# Tuning a minibinder against a PKD domain-containing protein

A phenylalanine lay at the heart of the binding site, its ring set among valines, leucines and tyrosines. It belonged to the target, a PKD domain-containing protein from Microbacteriaceae. Every structure and binding outcome described here was predicted by computer, and none was measured.

Target sequence: MVVGLPTNFYADAQTSVVSTTLLGTPAEVRFTPVSFIWDHGDGSTITSGTGGATWASLGLPEFSETATSHVFDRAGDYTISLTILYSAEYRIGGGAWQALAGTVPSTSPPLTASAKAAKTVLVADDCGRRRISPGC

Starting minibinder, 66 residues: DPSKSRDERIKDIFISILEAMQRFNVRFMVEGPDKGSSEGPEAKADPKQMEEDLKAALEALAALLA

This is the structural model for those sequences.
């Protein structure tokens, strides 16, 4: 992660269905992610309506701001976690889906990652022999 | 638990199902310098225990809704 530049966070969370056929009666549960709560470990918490995507998938240059990006102001180690809020629906015997009121939360395991100053990433002539610049 | 309403018991079962699923499937990615996506650590799960927990939750749901 680069201090002062956006770091892009994303999650591939999709609607999930679980089912059982116990006692000859099918029962199905459908979980749909509806909110994403990002804790960056630096005192910042943001909420997004989607899990985001890669810069490439969004048609954006590297280090672009996204709906799920974050800028760290200081070098250091940060512990990052994601909480997804799910809506839930159920049905019995293949009938209509019935919604559960409210949401159910689930939190990812924490990830520890280092944010480094921009001069650390400017080391060496990585774009050509005559240039030393970020992003080239 | 006879002290909980039917709706509260249904919600408790959904939370249990979601938690069992999340032990194996919840992760996020970090895109930045070094070009790699970094996966969050997966909780080490006992596959037998996961299957038992999920089955128990689905059985409880089926019984409650029957």

That phenylalanine was the target's Phe31, covered by Phe14, Ile17, Leu18 and Met21 of the binder's first helix. A binder loop set Phe28 among hydrophobic side chains, the following strand paired with the target's Asn8 and Tyr10, and a second helix lay near the target's Val18 and Leu22. A script chose the mutations, and each mutant was built on and compared with the best design so far, called the template.

## p.Arg27Lys and p.Lys35Ala

The binder was altered by p.Arg27Lys and p.Lys35Ala, and its predicted grip stayed about as it was. Both positions lay in loops. Arg27 had only grazed the target's Ala11, and lysine added faint brushes with Leu82 and Ser108. Position 35 had no lasting contact either way. Such peripheral changes probably had little to offer, and the template stayed.

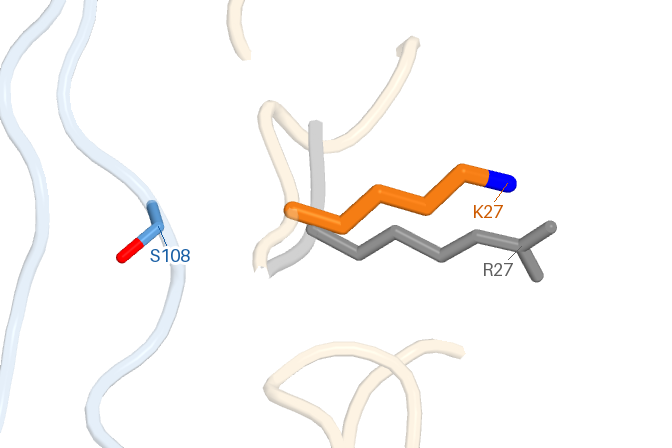
The binder's p.Arg27Lys beside the target's Ser108, with the old side chain gray, the new one orange and target residues blue. Throughout, dashed lines are the polar contacts of just the one model drawn; the discussion ignores those that don't recur across predictions.

## p.Phe28Ile and p.Glu31His

With p.Phe28Ile and p.Glu31His, modelled binding was roughly unaffected. In the template, Phe28 nestled among the target's Phe9, Trp38, Ile80, Leu82 and Leu111. The binder's Glu31, in the first strand, hydrogen-bonded to the target's Asn8 and the backbone of Trp55. The mutant could not be placed reliably, so the contacts could not explain the tie. Neither mutation was kept.

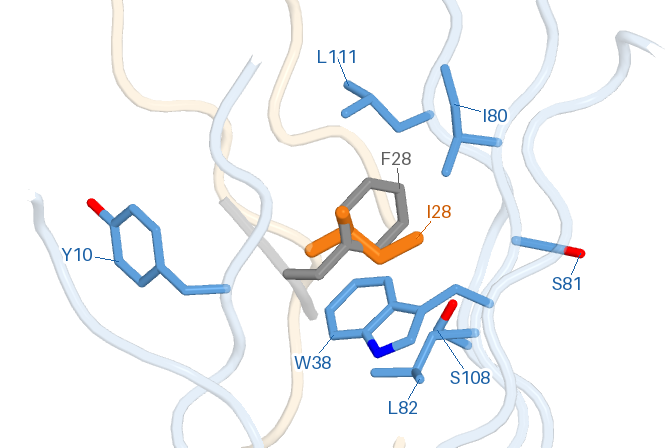
The binder's p.Phe28Ile with target residues including Trp38, Ile80, Leu82 and Leu111.

## p.Ile17Val, p.Leu18Pro and p.Phe28Met

Following p.Ile17Val, p.Leu18Pro and p.Phe28Met, the binder was expected to hold the target less tightly. Ile17 and Leu18 had both rested on the target's Phe31, with Leu18 also reaching Tyr86 and Val104. No dependable pose emerged. Proline lacks the backbone NH that a helix needs, making it a plausible culprit, though the smaller valine and the loss of the ring at 28 could also have mattered. All three were dropped.

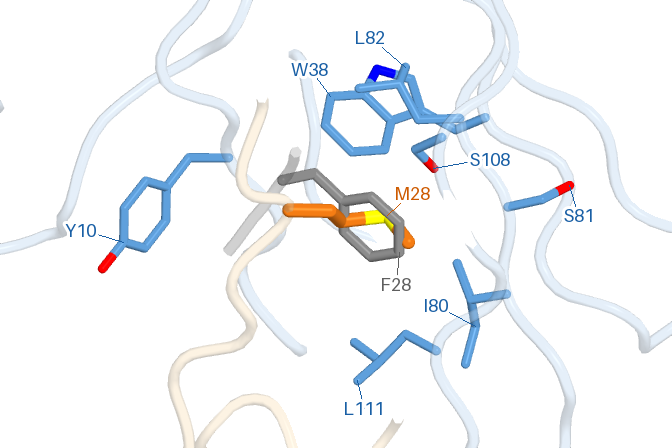
The binder's p.Phe28Met with target residues including Trp38, Ile80, Leu82 and Leu111.

## p.Glu39Leu and p.Pro41Trp

The p.Glu39Leu and p.Pro41Trp mutant's computed engagement likely remained steady. Neither original residue had touched the target consistently. Leu39, in the second strand, now met the target's Leu111, and Trp41, in the next loop, lay against Ser108 and Pro109. The binder's Val26 lost its contact with Ser108, so the added bulk may just have traded one contact for another. The template was unchanged.

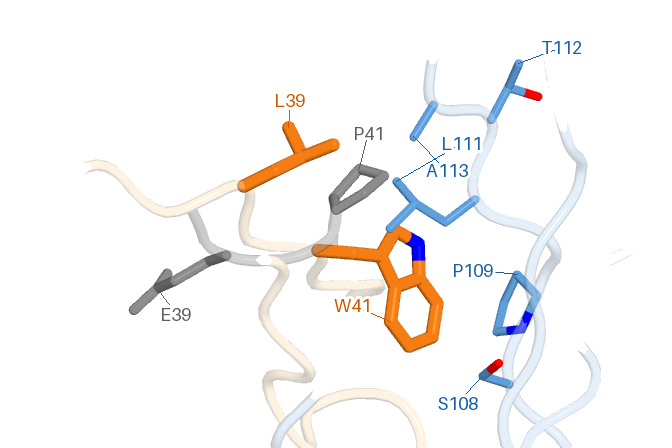
The binder's p.Pro41Trp and p.Glu39Leu near the target's Ser108, Pro109 and Leu111, with the old binder laid onto the new pose.

## p.Phe14Ile and p.Gln22Lys

Relative to the template, p.Phe14Ile and p.Gln22Lys made a better predicted binder. In the first helix, Ile14 kept the phenylalanine's contacts with the target's Val29, Phe31, Tyr90 and Leu100, giving up Ala88. Gln22 had skimmed the target's Ser106, whereas Lys22 found no stable partner.

The second helix gained contacts, with Lys55 meeting the target's Leu22 and Leu61 meeting Ala27. A smaller hydrophobic residue at 14 may have let the helices settle closer, although neither mutation was tested alone. Both entered the template.

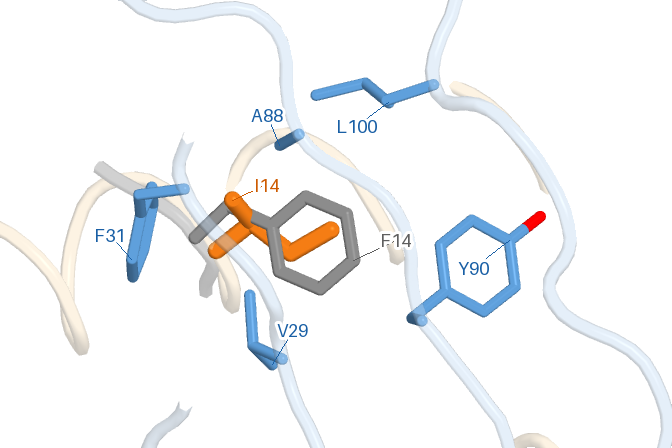
The binder's p.Phe14Ile with the target's Val29, Phe31, Ala88, Tyr90 and Leu100.

## p.Arg27Glu and p.Leu61His

Introducing p.Arg27Glu and p.Leu61His greatly loosened the modelled grip. Arg27 had been at the fringe of the interface, while Leu61 had leaned on the target's Ala27. The mutant had no trustworthy pose. Reversing a loop charge or putting a polar ring in place of a helix leucine could each have been costly, and both were discarded.

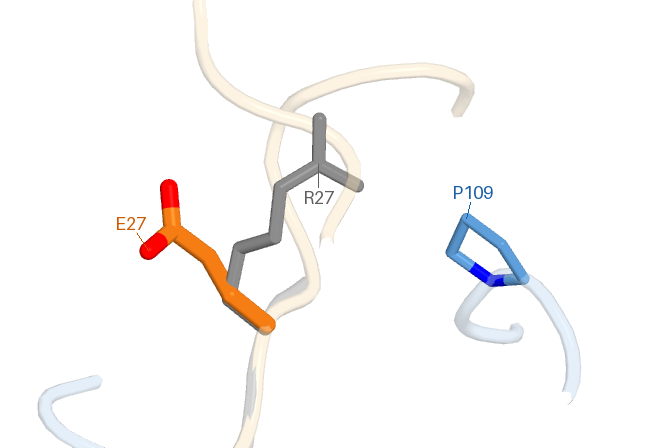
The binder's p.Arg27Glu with the target's Pro109.

## p.Pro33Glu and p.Leu58Phe

As for p.Pro33Glu and p.Leu58Phe, predicted binding improved. Leu58, in the second helix, had touched the target's Ser19 and Thr20. Phe58 kept these and spread across Val18, Leu22, Ala27, Glu28 and Val29, suggesting that a broad nonpolar ring filled this patch more completely.

In the loop, Pro33 had rested on the target's Val2, Phe63 and Val121, and Glu33 instead hydrogen-bonded to the backbone of Met1. Either change could have contributed, and both were carried forward.

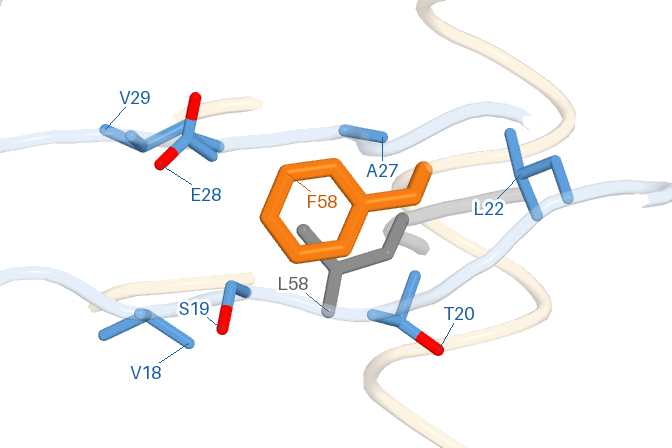
The binder's p.Leu58Phe with target residues including Val18, Thr20, Leu22, Ala27 and Val29.

## p.Ile17Leu and p.Glu33Ala

After p.Ile17Leu and p.Glu33Ala, the binder was predicted to bind less tightly. Leu17 stayed on the target's Phe31 but exchanged Val18 for Val29. Ala33, with no carboxylate, lost the hydrogen bond to the target's Met1, and the second helix let go of Leu22. The altered packing or the missing bond may have been responsible, and the template stood.

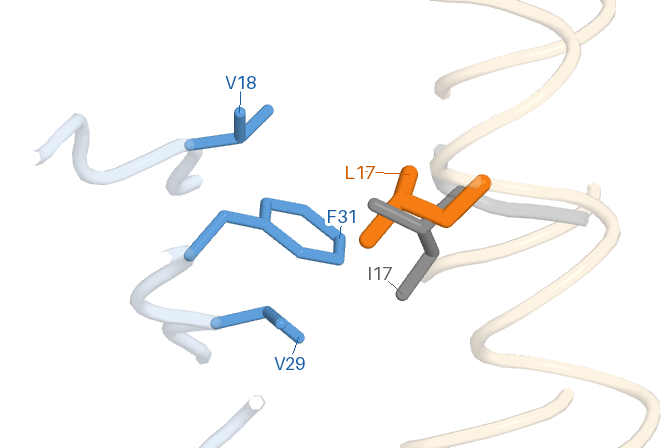
The binder's p.Ile17Leu with the target's Val18, Val29 and Phe31.

## p.Arg27Met and p.Glu31Leu

With p.Arg27Met and p.Glu31Leu, modelled engagement likely faded. The pose shifted. Leu31 lay against the target's Phe63, having lost the glutamate's hydrogen bonds to Asn8 and Trp55. The previously marginal position 27 now paired its backbone with the target's Tyr10, while the binder's Phe28 pulled away from Trp38 and Ile80. Leucine has no side-chain acceptor to anchor the strand, which may have allowed the slip, though the methionine could have encouraged it. Neither was retained.

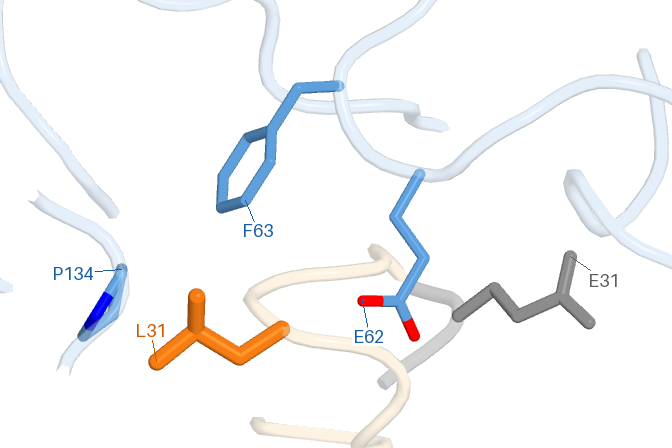
The binder's p.Glu31Leu near the target's Glu62, Phe63 and Pro134, with the old binder laid onto the new pose.

## p.Phe58His and p.Leu65Val

Against the template, p.Phe58His and p.Leu65Val gave a far poorer predicted binder, whose position on the target was uncertain. Histidine put a smaller, polar ring where Phe58 had covered a largely nonpolar patch. Valine shortened the residue that had reached the target's Tyr90, and it is also less suited to helices. Both may have weakened the second helix's hold, and they were set aside.

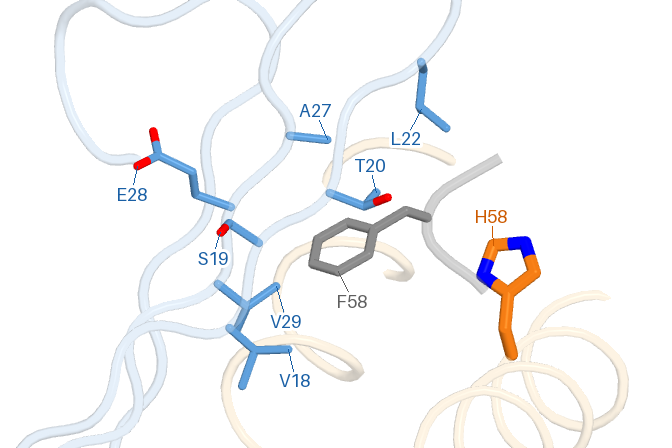
The binder's p.Phe58His near the target's Val18, Leu22, Ala27 and Val29, with the mutant laid onto the earlier design's pose.

## p.Asp7Gln and p.Asn25Met

The binder next received p.Asp7Gln and p.Asn25Met, and its computed grip tightened. Neither first-helix position had made a persistent contact. Gln7 only brushed the target's Tyr90 and Leu100, but Met25 settled on Phe31 and Tyr86, and its backbone hydrogen-bonded to Tyr86. A long, flexible, sulfur-containing side chain suits aromatic surfaces, so methionine seemed the likelier contributor, though it was not isolated. Both joined the template.

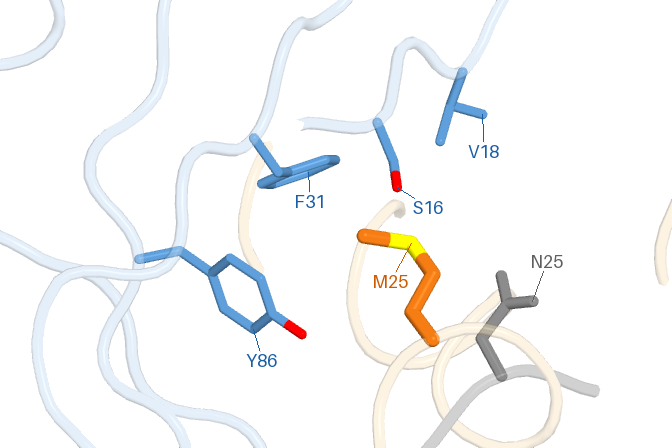
The binder's p.Asn25Met with the target's Ser16, Val18, Phe31 and Tyr86.

## p.Met25Ile and p.Val26Phe

Under p.Met25Ile and p.Val26Phe, predicted binding suffered. Ile25 lost the target's Phe31 and Tyr86, including the hydrogen bond, and merely grazed Asp12. In the adjoining loop, Phe26 kept most of the valine's partners but swapped the target's Tyr86 for Leu82. The shorter, branched isoleucine perhaps lacked methionine's reach, or the new ring displaced this segment. Met25 and Val26 stayed.

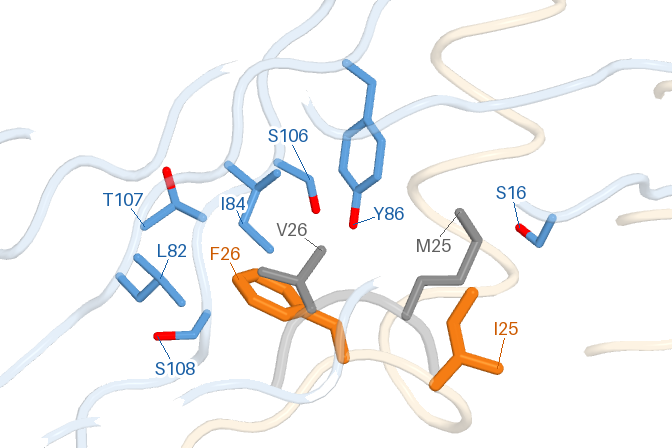
The binder's p.Val26Phe and p.Met25Ile with target residues including Leu82, Ile84, Tyr86 and Ser108.

## p.Leu18Lys, p.Val26Asn and p.Phe58Asn

Following p.Leu18Lys, p.Val26Asn and p.Phe58Asn, the binder was expected to attach much less tightly. Leu18 had covered the target's Phe31 and Val104, Val26 its Ile84 and Tyr86, and Phe58 its Val18 and Val29. No convincing pose was found. Burying charged or polar groups on such surfaces costs them their bonds to water, a likely explanation that could not be pinned on one position. None was kept.

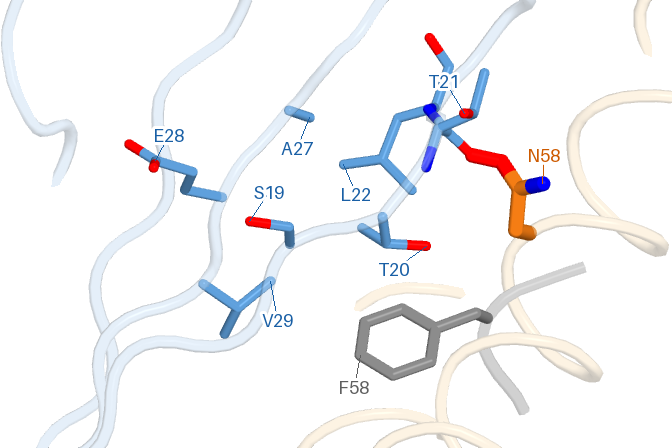
The binder's p.Phe58Asn with target residues including Thr20, Leu22, Ala27 and Val29.

## p.Gln7Ala and p.Glu31Asp

The p.Gln7Ala and p.Glu31Asp mutant's predicted engagement likely weakened. Ala7 lost a faint touch on the target's Tyr90, while Asp31 preserved the hydrogen bonds to Asn8 and Trp55. Farther away, the binder's Ile17 left the target's Val18 and Phe58 left Leu22. The shorter acid may have tugged the binder out of its best fit, but the local contacts did not explain the decline. The template remained.

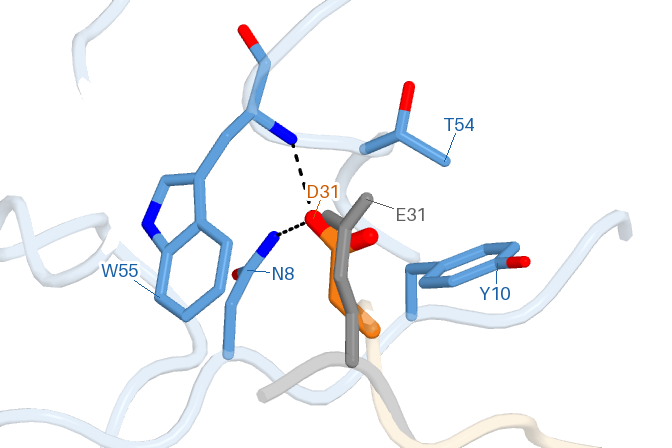
The binder's p.Glu31Asp with the target's Asn8, Tyr10, Thr54 and Trp55.

## p.Lys11Arg, p.Ile15Gln and p.Gly40Ala

Compared with the template, p.Lys11Arg, p.Ile15Gln and p.Gly40Ala produced a stronger modelled binder. In the first helix, Arg11 kept the lysine's packing on the target's Leu100 and Val104 and added a hydrogen bond to the backbone of Thr103. Gln15 traded the isoleucine's contact with Val104 for a bond to the backbone of Pro105. Ala40 gained only a light touch on the target's Leu111.

Long polar side chains can satisfy exposed backbone carbonyls, which plausibly accounted for the gain, though the individual shares were unknown. All three were adopted.

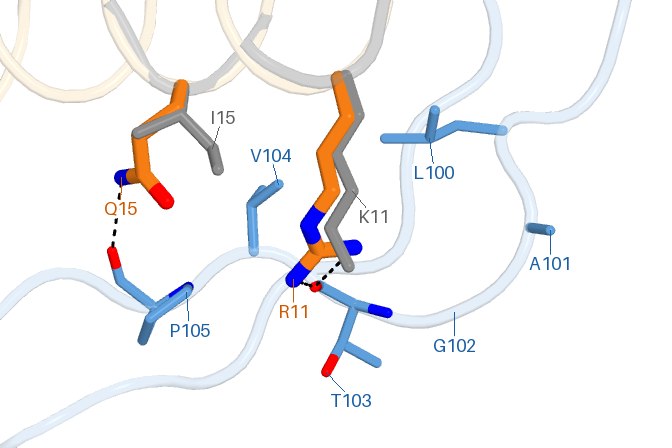
The binder's p.Lys11Arg and p.Ile15Gln beside the target's stretch from Leu100 to Pro105.

## p.Phe58Tyr and p.Leu61Glu

Making p.Phe58Tyr and p.Leu61Glu sharply loosened the predicted grip. Tyr58 lost the phenylalanine's broad footprint and scarcely reached the target's Thr20. Glu61 lost the leucine's light contacts with the target's Val29, Tyr90 and Ile92, and the first helix moved onto Leu22 and Leu23. The patch may not have tolerated an added hydroxyl, a nearby charge, or both. The pair was rejected.

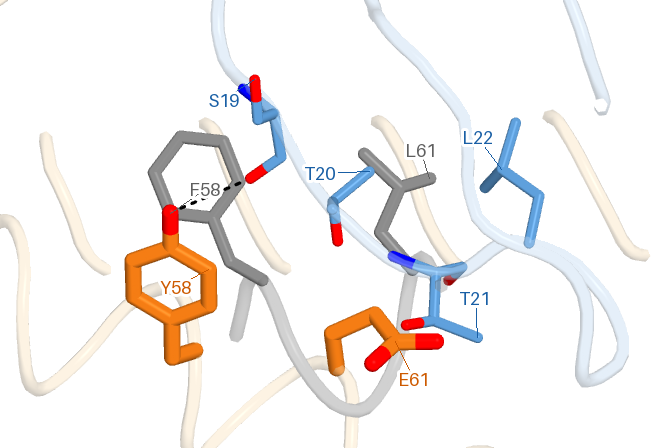
The binder's p.Phe58Tyr and p.Leu61Glu near the target's Ser19, Thr20, Thr21 and Leu22, with the old binder laid onto the new pose.

## The final design

The best design carried p.Asp7Gln, p.Lys11Arg, p.Phe14Ile, p.Ile15Gln, p.Gln22Lys, p.Asn25Met, p.Pro33Glu, p.Gly40Ala and p.Leu58Phe. It was predicted to bind far better than the starting design, and its interface was modelled with confidence.

Final sequence: DPSKSRQERIRDIIQSILEAMKRFMVRFMVEGEDKGSSEAPEAKADPKQMEEDLKAAFEALAALLA

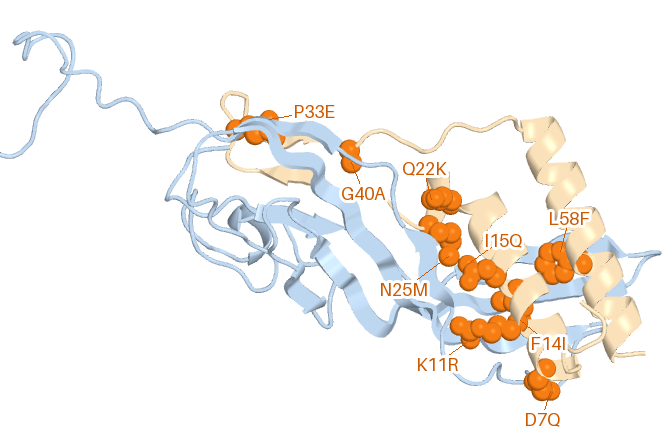
The final complex, with the target pale blue, the binder pale orange and side chains that differ from the start as orange spheres.

## What this target wants

The predictions favored hydrophobic cover over the target's Phe31 and its neighbors, supplied by the binder's Ile14, Ile17, Leu18 and a long Met25, with a compact Val26 alongside. They favored phenylalanine at binder position 58, spanning the target's Val18, Leu22 and Val29. The binder's Phe28 remained lodged by the target's Trp38 and Leu82, although one mutant lacking it tied with its template.

Around this core, the models favored polar side chains that reached the target's backbone: Arg11 to Thr103, Gln15 to Pro105, Lys22 to Thr107 in the final pose, and Glu31 to Trp55. They also kept the binder's first strand paired with the target's Asn8 and Tyr10.

Mutants with polar or charged residues at binder positions 18, 26, 58 or 61, including tyrosine at 58, were disfavored, as were those with proline at 18 or with leucine or aspartate at 31. Extra bulk at 39 and 41 brought no predicted gain. Because every mutant combined mutations, these single-position preferences remained inferences.